User: What surface does this nanobody cover on its target, an HPt domain-containing protein from Campylobacterota?

Target: MGTLMKESLDIAAEKFKSFGFNEEQINQLLATGKRDLEQEIEKLKTLLAEDSFNHEKINQSLHAIKGLLYNLGNNEAGDIMAELKNNQDSSEQINKIKKTLNL

Starting nanobody: QWQLVESGGGLVQAGGSLRLSCTASGFTISTDLVAWYRQTAGNEREWVAFITENGGTGYAKSVKGRFTISRDNAKNTVYLQMNSLKPEDTAVYYCATLDMRSRDPNAHHWGQGTPVTVSS

Modelled complex:
Amino acid sequence: MGTLMKESLDIAAEKFKSFGFNEEQINQLLATGKRDLEQEIEKLKTLLAEDSFNHEKINQSLHAIKGLLYNLGNNEAGDIMAELKNNQDSSEQINKIKKTLNL
Amino acid sequence: QWQLVESGGGLVQAGGSLRLSCTASGFTISTDLVAWYRQTAGNEREWVAFITENGGTGYAKSVKGRFTISRDNAKNTVYLQMNSLKPEDTAVYYCATLDMRSRDPNAHHWGQGTPVTVSS
Repeated sequence: MGTLMKESLDIAAEKFKSFGFNEEQINQLLATGKRDLEQEIEKLKTLLAEDSFNHEKINQSLHAIKGLLYNLGNNEAGDIMAELKNNQDSSEQINKIKKTLNL
Repeated sequence: QWQLVESGGGLVQAGGSLRLSCTASGFTISTDLVAWYRQTAGNEREWVAFITENGGTGYAKSVKGRFTISRDNAKNTVYLQMNSLKPEDTAVYYCATLDMRSRDPNAHHWGQGTPVTVSS
């Protein structure tokens, strides 16, 4: 999980710097992005720890994580979340989620 | 053809309030990072506030607690509510949008600015 977070924040920081944002603005943007992504990943962890999986809520969580990754500029990770969300085989989906997010 | 237009500026006495609007037409800002900046003559633009796509906000130290940024995606508009205004808030206020999802490094828009004058 820390690798995905670090990668995404590094990408966002480079984009914010290239646009000429100042350090105060960048620091607050990164803190906001980190908090939001941590919260959504924690929600997903809770859903994946249940004895029976709520597929609808898991897909909603994947959708939210996808959006947050795109908003940090991590298009590659966002695309991976989109693929996980669209997986029709529920058992394979859960295993891929745990592997991808290192849960 | 796109436009990003600020409005709501004007003359107000110290301690007063103004609400600035930043409205996009010809493009959608619901997935954009939106920020307000201000500038006085002879100075660099100063960042004021941002709002993210998901509603996360941040404020420059000089305005925190007095200014509130919000968005109404149905109206394609972002607002800056400015309370407890001080003469040092006098500036031209600009909004800017940035699409973090775009691979185009120039995927951003700037408004023309709306002047705010706070008299003592």

Expert: It covers a mostly helical surface where phenylalanines and leucines lie among polar side chains. All structures and binding changes here are computed, reflecting how a model judges each variant's interface, and none is measured. Numbering runs sequentially along each chain, without an antibody scheme.

User: Is L33→W with L98→I predicted to gain affinity?

Expert: No, predicted affinity falls sharply. In CDR1, W33 keeps target L29 but trades F21 for F16 and N71. In CDR3, I98 meets target F19 and F21 just as leucine does. Tryptophan's bulk may be responsible, but the mutations are not separated.

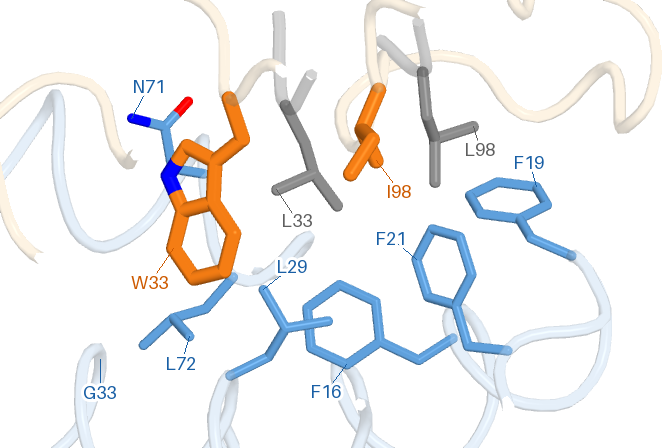
L33→W and L98→I near target F16, F19, F21 and L29, with old side chains gray, new ones orange and target residues blue. Only one of the repeated predictions is pictured each time, with dashes for its possible hydrogen bonds; the description keeps to bonds found in a majority of the models.

User: After T52→W and M100→E, is modelled binding more or less avid?

Expert: Less avid, the model suggests. W52 in CDR2 gains packing against target F16, L29 and N71, but E100 in CDR3 loses methionine's packing against target A12, K15, F16 and L72. A charge plausibly suits that largely nonpolar patch poorly, though either mutation could contribute.

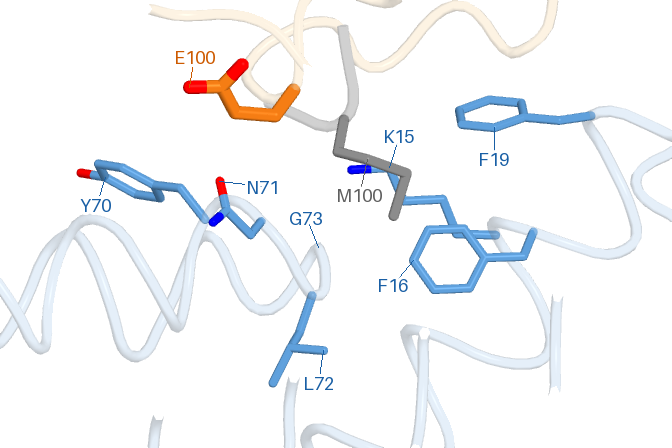
M100→E near target K15, F16, N71 and L72.

User: Would swapping the incumbent, our best design so far, for the N54→Q mutant improve our hit?

Expert: No, it is predicted to be a lateral change. This CDR2 asparagine only grazes target L68 and N71. The longer glutamine rests against L68 without evident benefit, so the starting design stays.

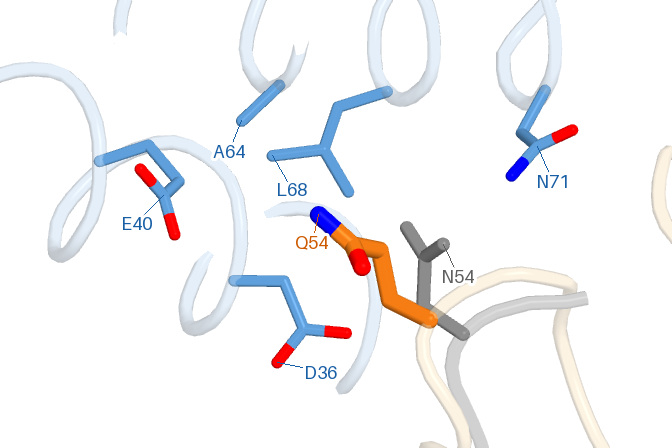
N54→Q near target D36, L68 and N71.

User: Is H108→Q a gain-of-affinity mutation in the model?

Expert: Yes, predicted affinity improves, making this the incumbent. The CDR3 histidine merely brushes target F19, whereas glutamine packs against it and hydrogen-bonds to target S18, including its backbone. Binder L33 and A35 also gain contact with F19. These gains seem to outweigh lost hydrogen bonds to target Q25 and Q28.

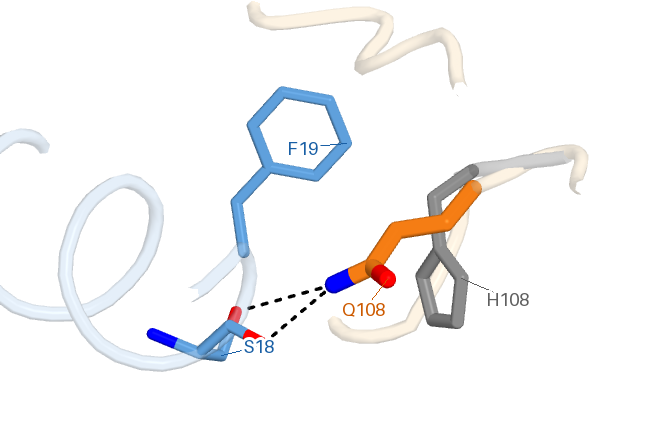
H108→Q beside target S18 and F19, with the old binder overlaid on the new pose.

User: With N54→Q on this new incumbent, is binding expected to be more or less avid?

Expert: Less avid, by the prediction. Glutamine again reaches target L68, while asparagine has no stable contact here. The contacts do not explain the decline, but a mutation's effect can evidently depend on its background.

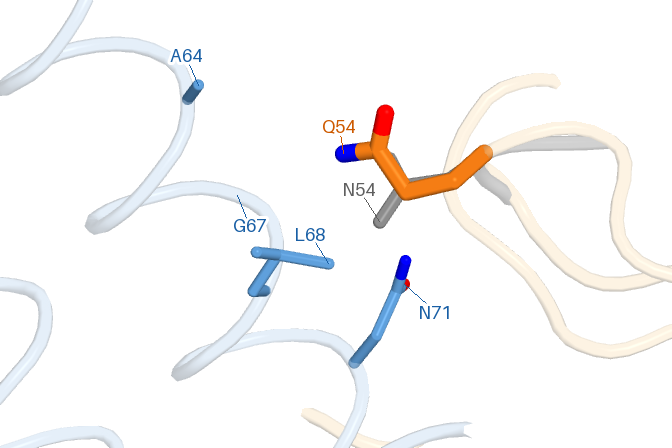
N54→Q near target G67, L68 and N71, with the old binder overlaid on the new pose.

User: Would adopting T97→R with L98→P improve our hit?

Expert: No, predicted binding stays about level. R97 finds no lasting partner, and proline's nonpolar ring lies against target F19 and F21, where leucine meets K15 and F19. The binder shifts, gaining hydrogen bonds to target Q25 and N71 while its L33 loses the phenylalanines, perhaps an even trade.

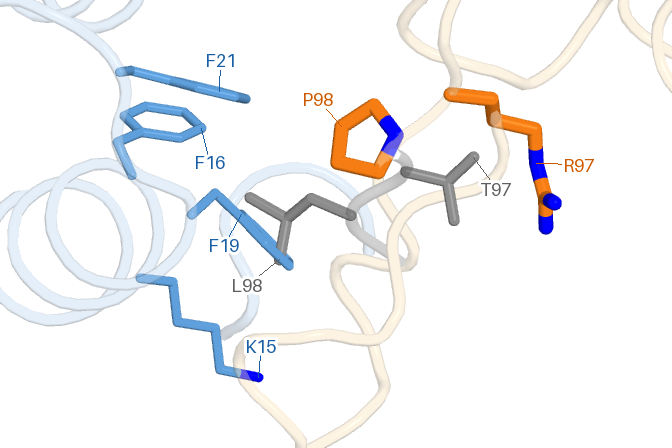
T97→R and L98→P near target K15, F19 and F21.

User: Does L33→Y raise predicted affinity?

Expert: No, it reduces it in the model. Tyrosine keeps target F16 and adds L29 but loses F19 and F21, and binder A35 and Y37 also lose contact with F19. Alongside the tryptophan mutant, this suggests that large aromatics fit poorly here.

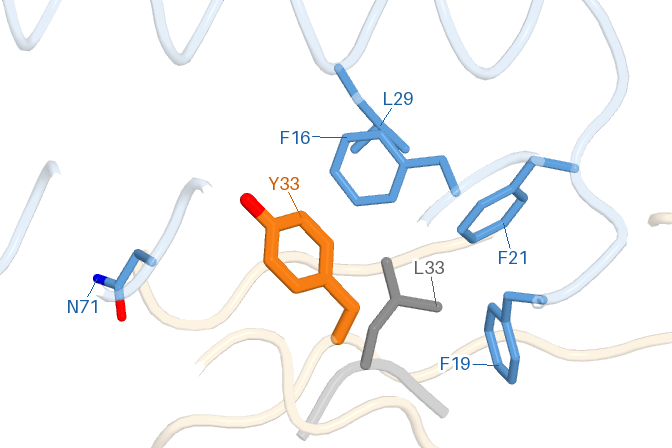
L33→Y among target F16, F19, F21 and L29.

User: After G55→L and L98→R, does the modelled nanobody bind more or less avidly?

Expert: Less avidly, the prediction indicates. L55 in CDR2 gains contact with target N71, while R98 keeps target F19 but loses K15. The binder repositions, and its R103 loses a salt bridge to target D79. Neither mutation can be blamed alone.

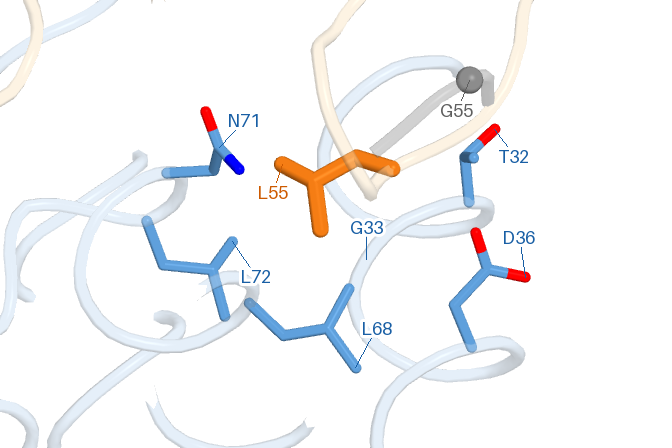
G55→L near target D36, L68 and N71, with the old binder overlaid on the new pose.

User: Would replacing the incumbent with the A96→F, R101→E mutant be an improvement?

Expert: Yes, a predicted improvement, and both CDR3 mutations carry forward. In a shifted pose, F96 meets target F21, where alanine meets F19. E101 still lies against target Y70 but lacks arginine's hydrogen bonds to N71 and N75, while bonds to target Q25 and Q28 return. Aromatic packing may drive the gain, though it is not isolated.

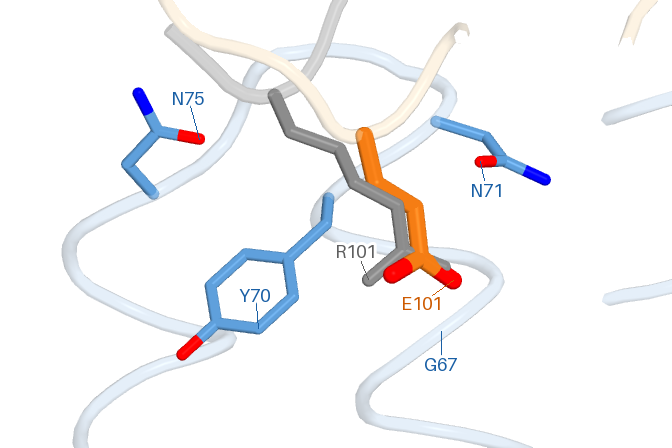
R101→E near target Y70, N71 and N75.

User: Is N54→D with L98→I expected to gain affinity?

Expert: No, computed affinity drops. The incumbent's N54 hydrogen-bonds to target D36, and aspartate instead puts two negative charges together. I98 keeps target F19 but loses F21. Repulsion and reduced packing could both matter.

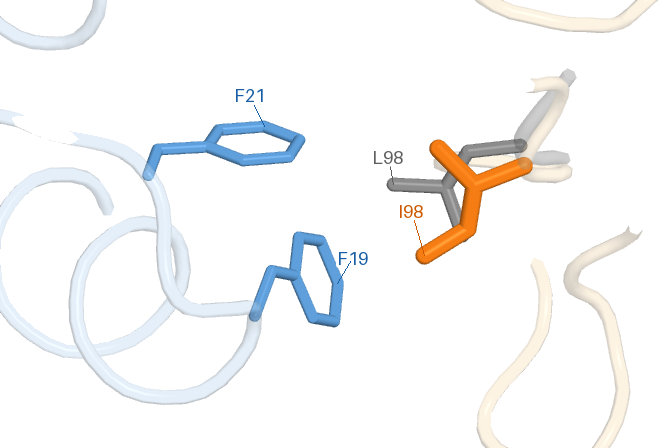
L98→I beside target F19 and F21.

User: Following N54→Y and Y59→N, is predicted binding more or less avid?

Expert: Apparently neither; it looks unchanged in the model. Y54 exchanges the hydrogen bond to target D36 for packing against G67 and L68. In CDR2, N59 preserves the backbone hydrogen bond to target Q28.

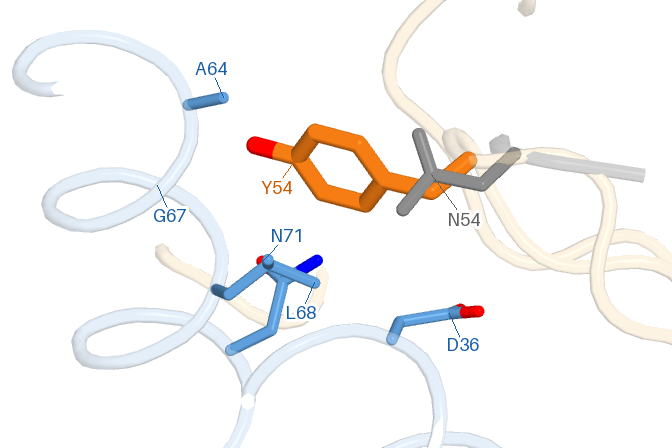
N54→Y near target D36, G67 and L68.

User: Would the G55→Y mutant improve on the incumbent?

Expert: No, the prediction is a sideways move. Neither glycine nor tyrosine makes a persistent target contact. Binder R103 loses its contacts with target N75 and D79 at no apparent cost.

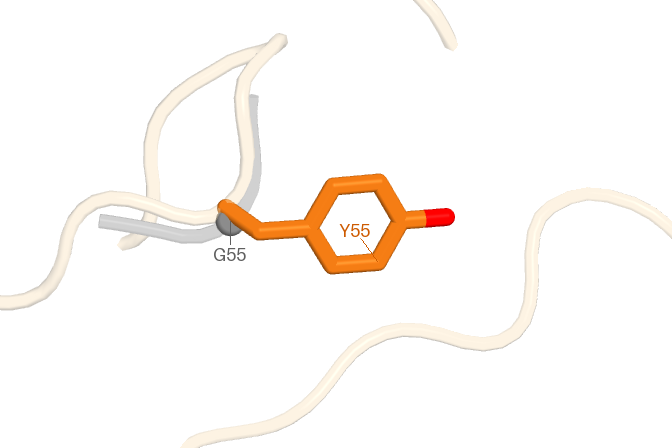
G55→Y, with no target residue near enough to draw.

User: Is R103→T a predicted gain-of-affinity mutation?

Expert: No, modelled affinity is essentially unchanged. The short, neutral threonine gives up arginine's packing against target N75 and its salt bridge to D79, suggesting that these CDR3 contacts contribute little.

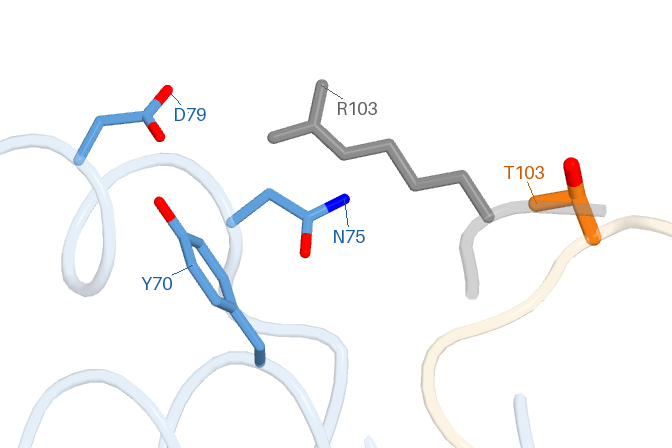
R103→T near target Y70, N75 and D79.

User: After Y59→Q, should we expect more or less avid binding?

Expert: Neither, according to the model. The backbone hydrogen bond to target Q28 survives, as it does with asparagine, presumably because it does not need the aromatic ring.

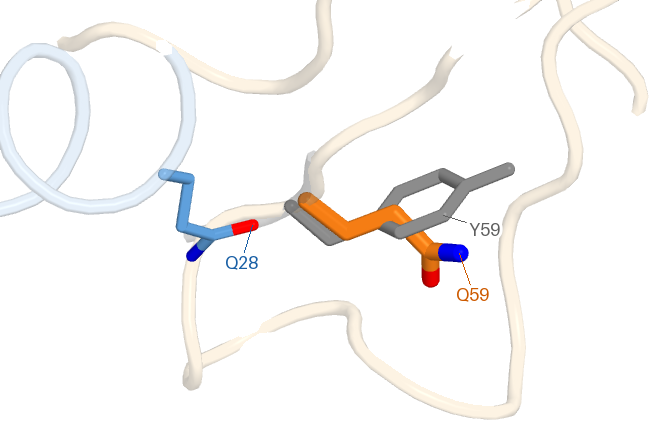
Y59→Q beside target Q28.

User: Would trading the incumbent for the L98→R, E101→R mutant improve our hit?

Expert: Yes, predicted binding improves, and this becomes the incumbent. R98 keeps target F19 but releases F21, while binder M100 gains both. The restored R101 lies against target Y70, as glutamate does. Arginine's long hydrocarbon stem can pack against rings, and better seating of M100 may help, but neither mutation earns sole credit.

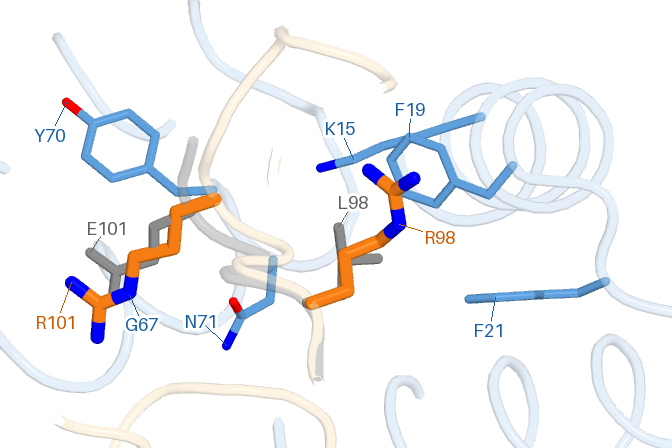
L98→R and E101→R near target F19, F21 and Y70.

User: Does F50→V bring a gain in computed affinity?

Expert: No, it brings a large predicted loss. This CDR2 phenylalanine spans target Q25, Q28 and L29, whereas valine reaches only Q25. Binder M100 also loses target F21 and its backbone bond to K15. Valine is probably too small to cover this stretch of helix.

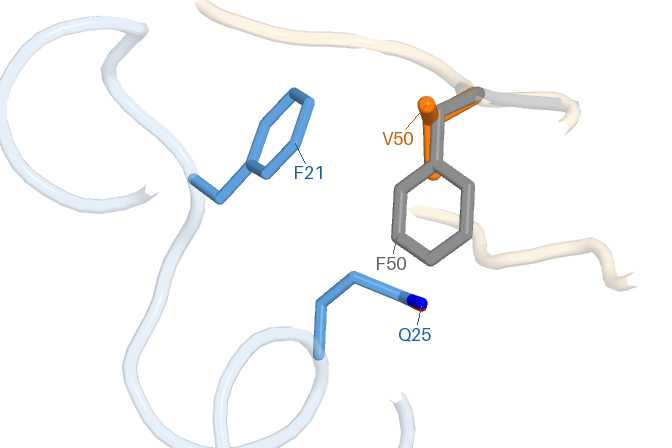
F50→V near target F21 and Q25, with the old binder overlaid on the new pose.

User: With L33→I and Y59→W, is modelled binding more or less avid?

Expert: Less avid, it seems from the prediction. I33 retains target L29 but loses F21, while W59 keeps the backbone bond to target Q28. Isoleucine branches closer to the backbone than leucine and may fit less well, although tryptophan could contribute.

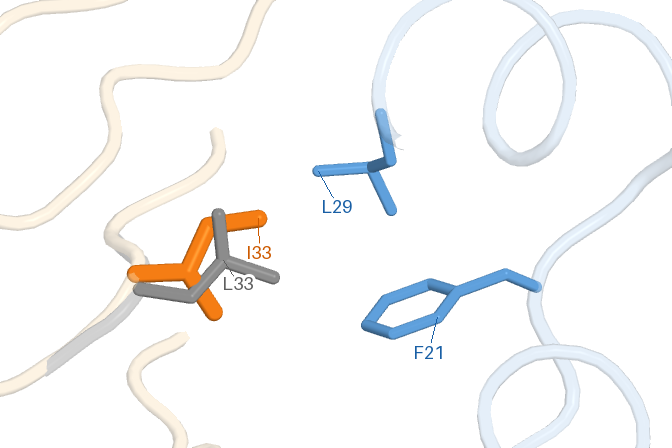
L33→I beside target F21 and L29.

User: Would switching to the N54→H, F96→R mutant be an improvement?

Expert: No, it is a major predicted setback. H54 settles against target N71, which asparagine only skims. R96 loses phenylalanine's packing against target F21 and scarcely reaches F19. Losing that aromatic contact is a plausible cause, though the paired mutations leave it uncertain.

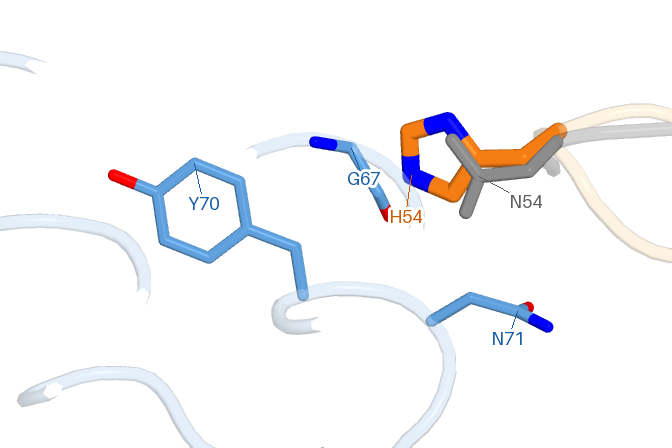
N54→H near target G67, Y70 and N71, with the old binder overlaid on the new pose.

User: Is G58→A with M100→E predicted to increase affinity?

Expert: No, the prediction is far worse. In the incumbent, G58 in CDR2 grazes target Q28, and M100 nestles among target F16, F19, F21 and N71. The mutant cannot be placed reliably, so its contacts are unknown. Both mutants carrying E100 fare worse, hinting that charge is unwelcome there, but each has a second mutation.

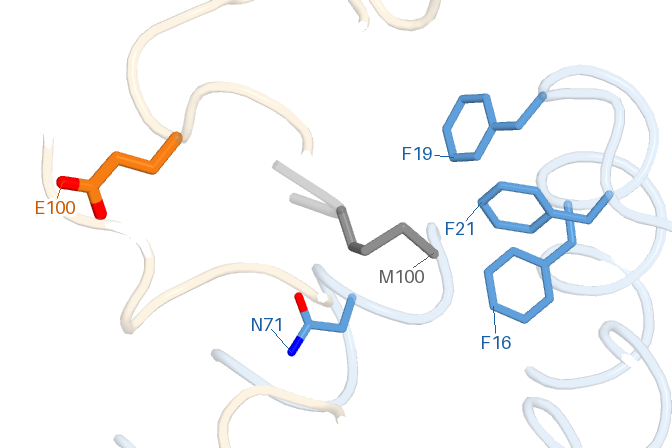
M100→E near target F16, F19, F21 and N71, with the mutant overlaid on the earlier design's pose.

User: Which design comes out best overall?

Expert: The one carrying A96→F, L98→R and H108→Q. It is predicted to bind far better than the start, with a confidently modelled interface.

Its sequence: QWQLVESGGGLVQAGGSLRLSCTASGFTISTDLVAWYRQTAGNEREWVAFITENGGTGYAKSVKGRFTISRDNAKNTVYLQMNSLKPEDTAVYYCFTRDMRSRDPNAQHWGQGTPVTVSS

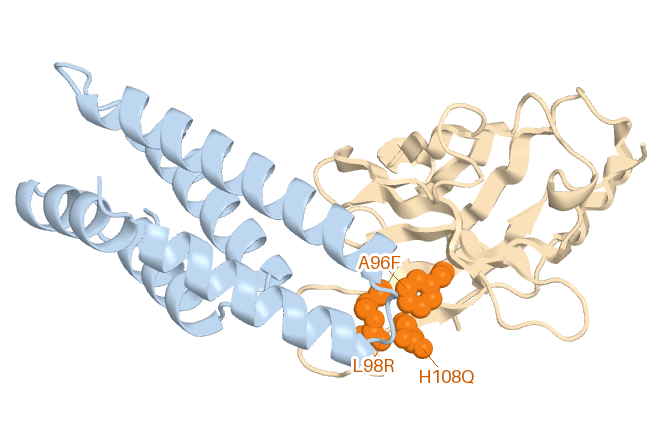
The final complex, with the target pale blue, the binder pale orange and side chains that differ from the start as orange spheres.

User: What does this target want from a binder?

Expert: The predictions favor nonpolar packing around target F16, F19, F21 and L29. The binder supplies leucine at 33, phenylalanines at 50 and 96, and flexible methionine at 100, with arginines at 98 and 101 lying against target F19 and Y70. Glutamine is favored over histidine at 108, although its contacts do not persist in the final model. Around this core, binder Y37 and E53 hydrogen-bond to target Q25 and N71, while positions 59 and 103 tolerate smaller polar side chains.

The predictions argue against large aromatics at 33 and a small side chain at 50. Less certainly, since the evidence comes from paired mutations, they disfavor arginine at 96, glutamate at 100 and an acid at 54 beside target D36.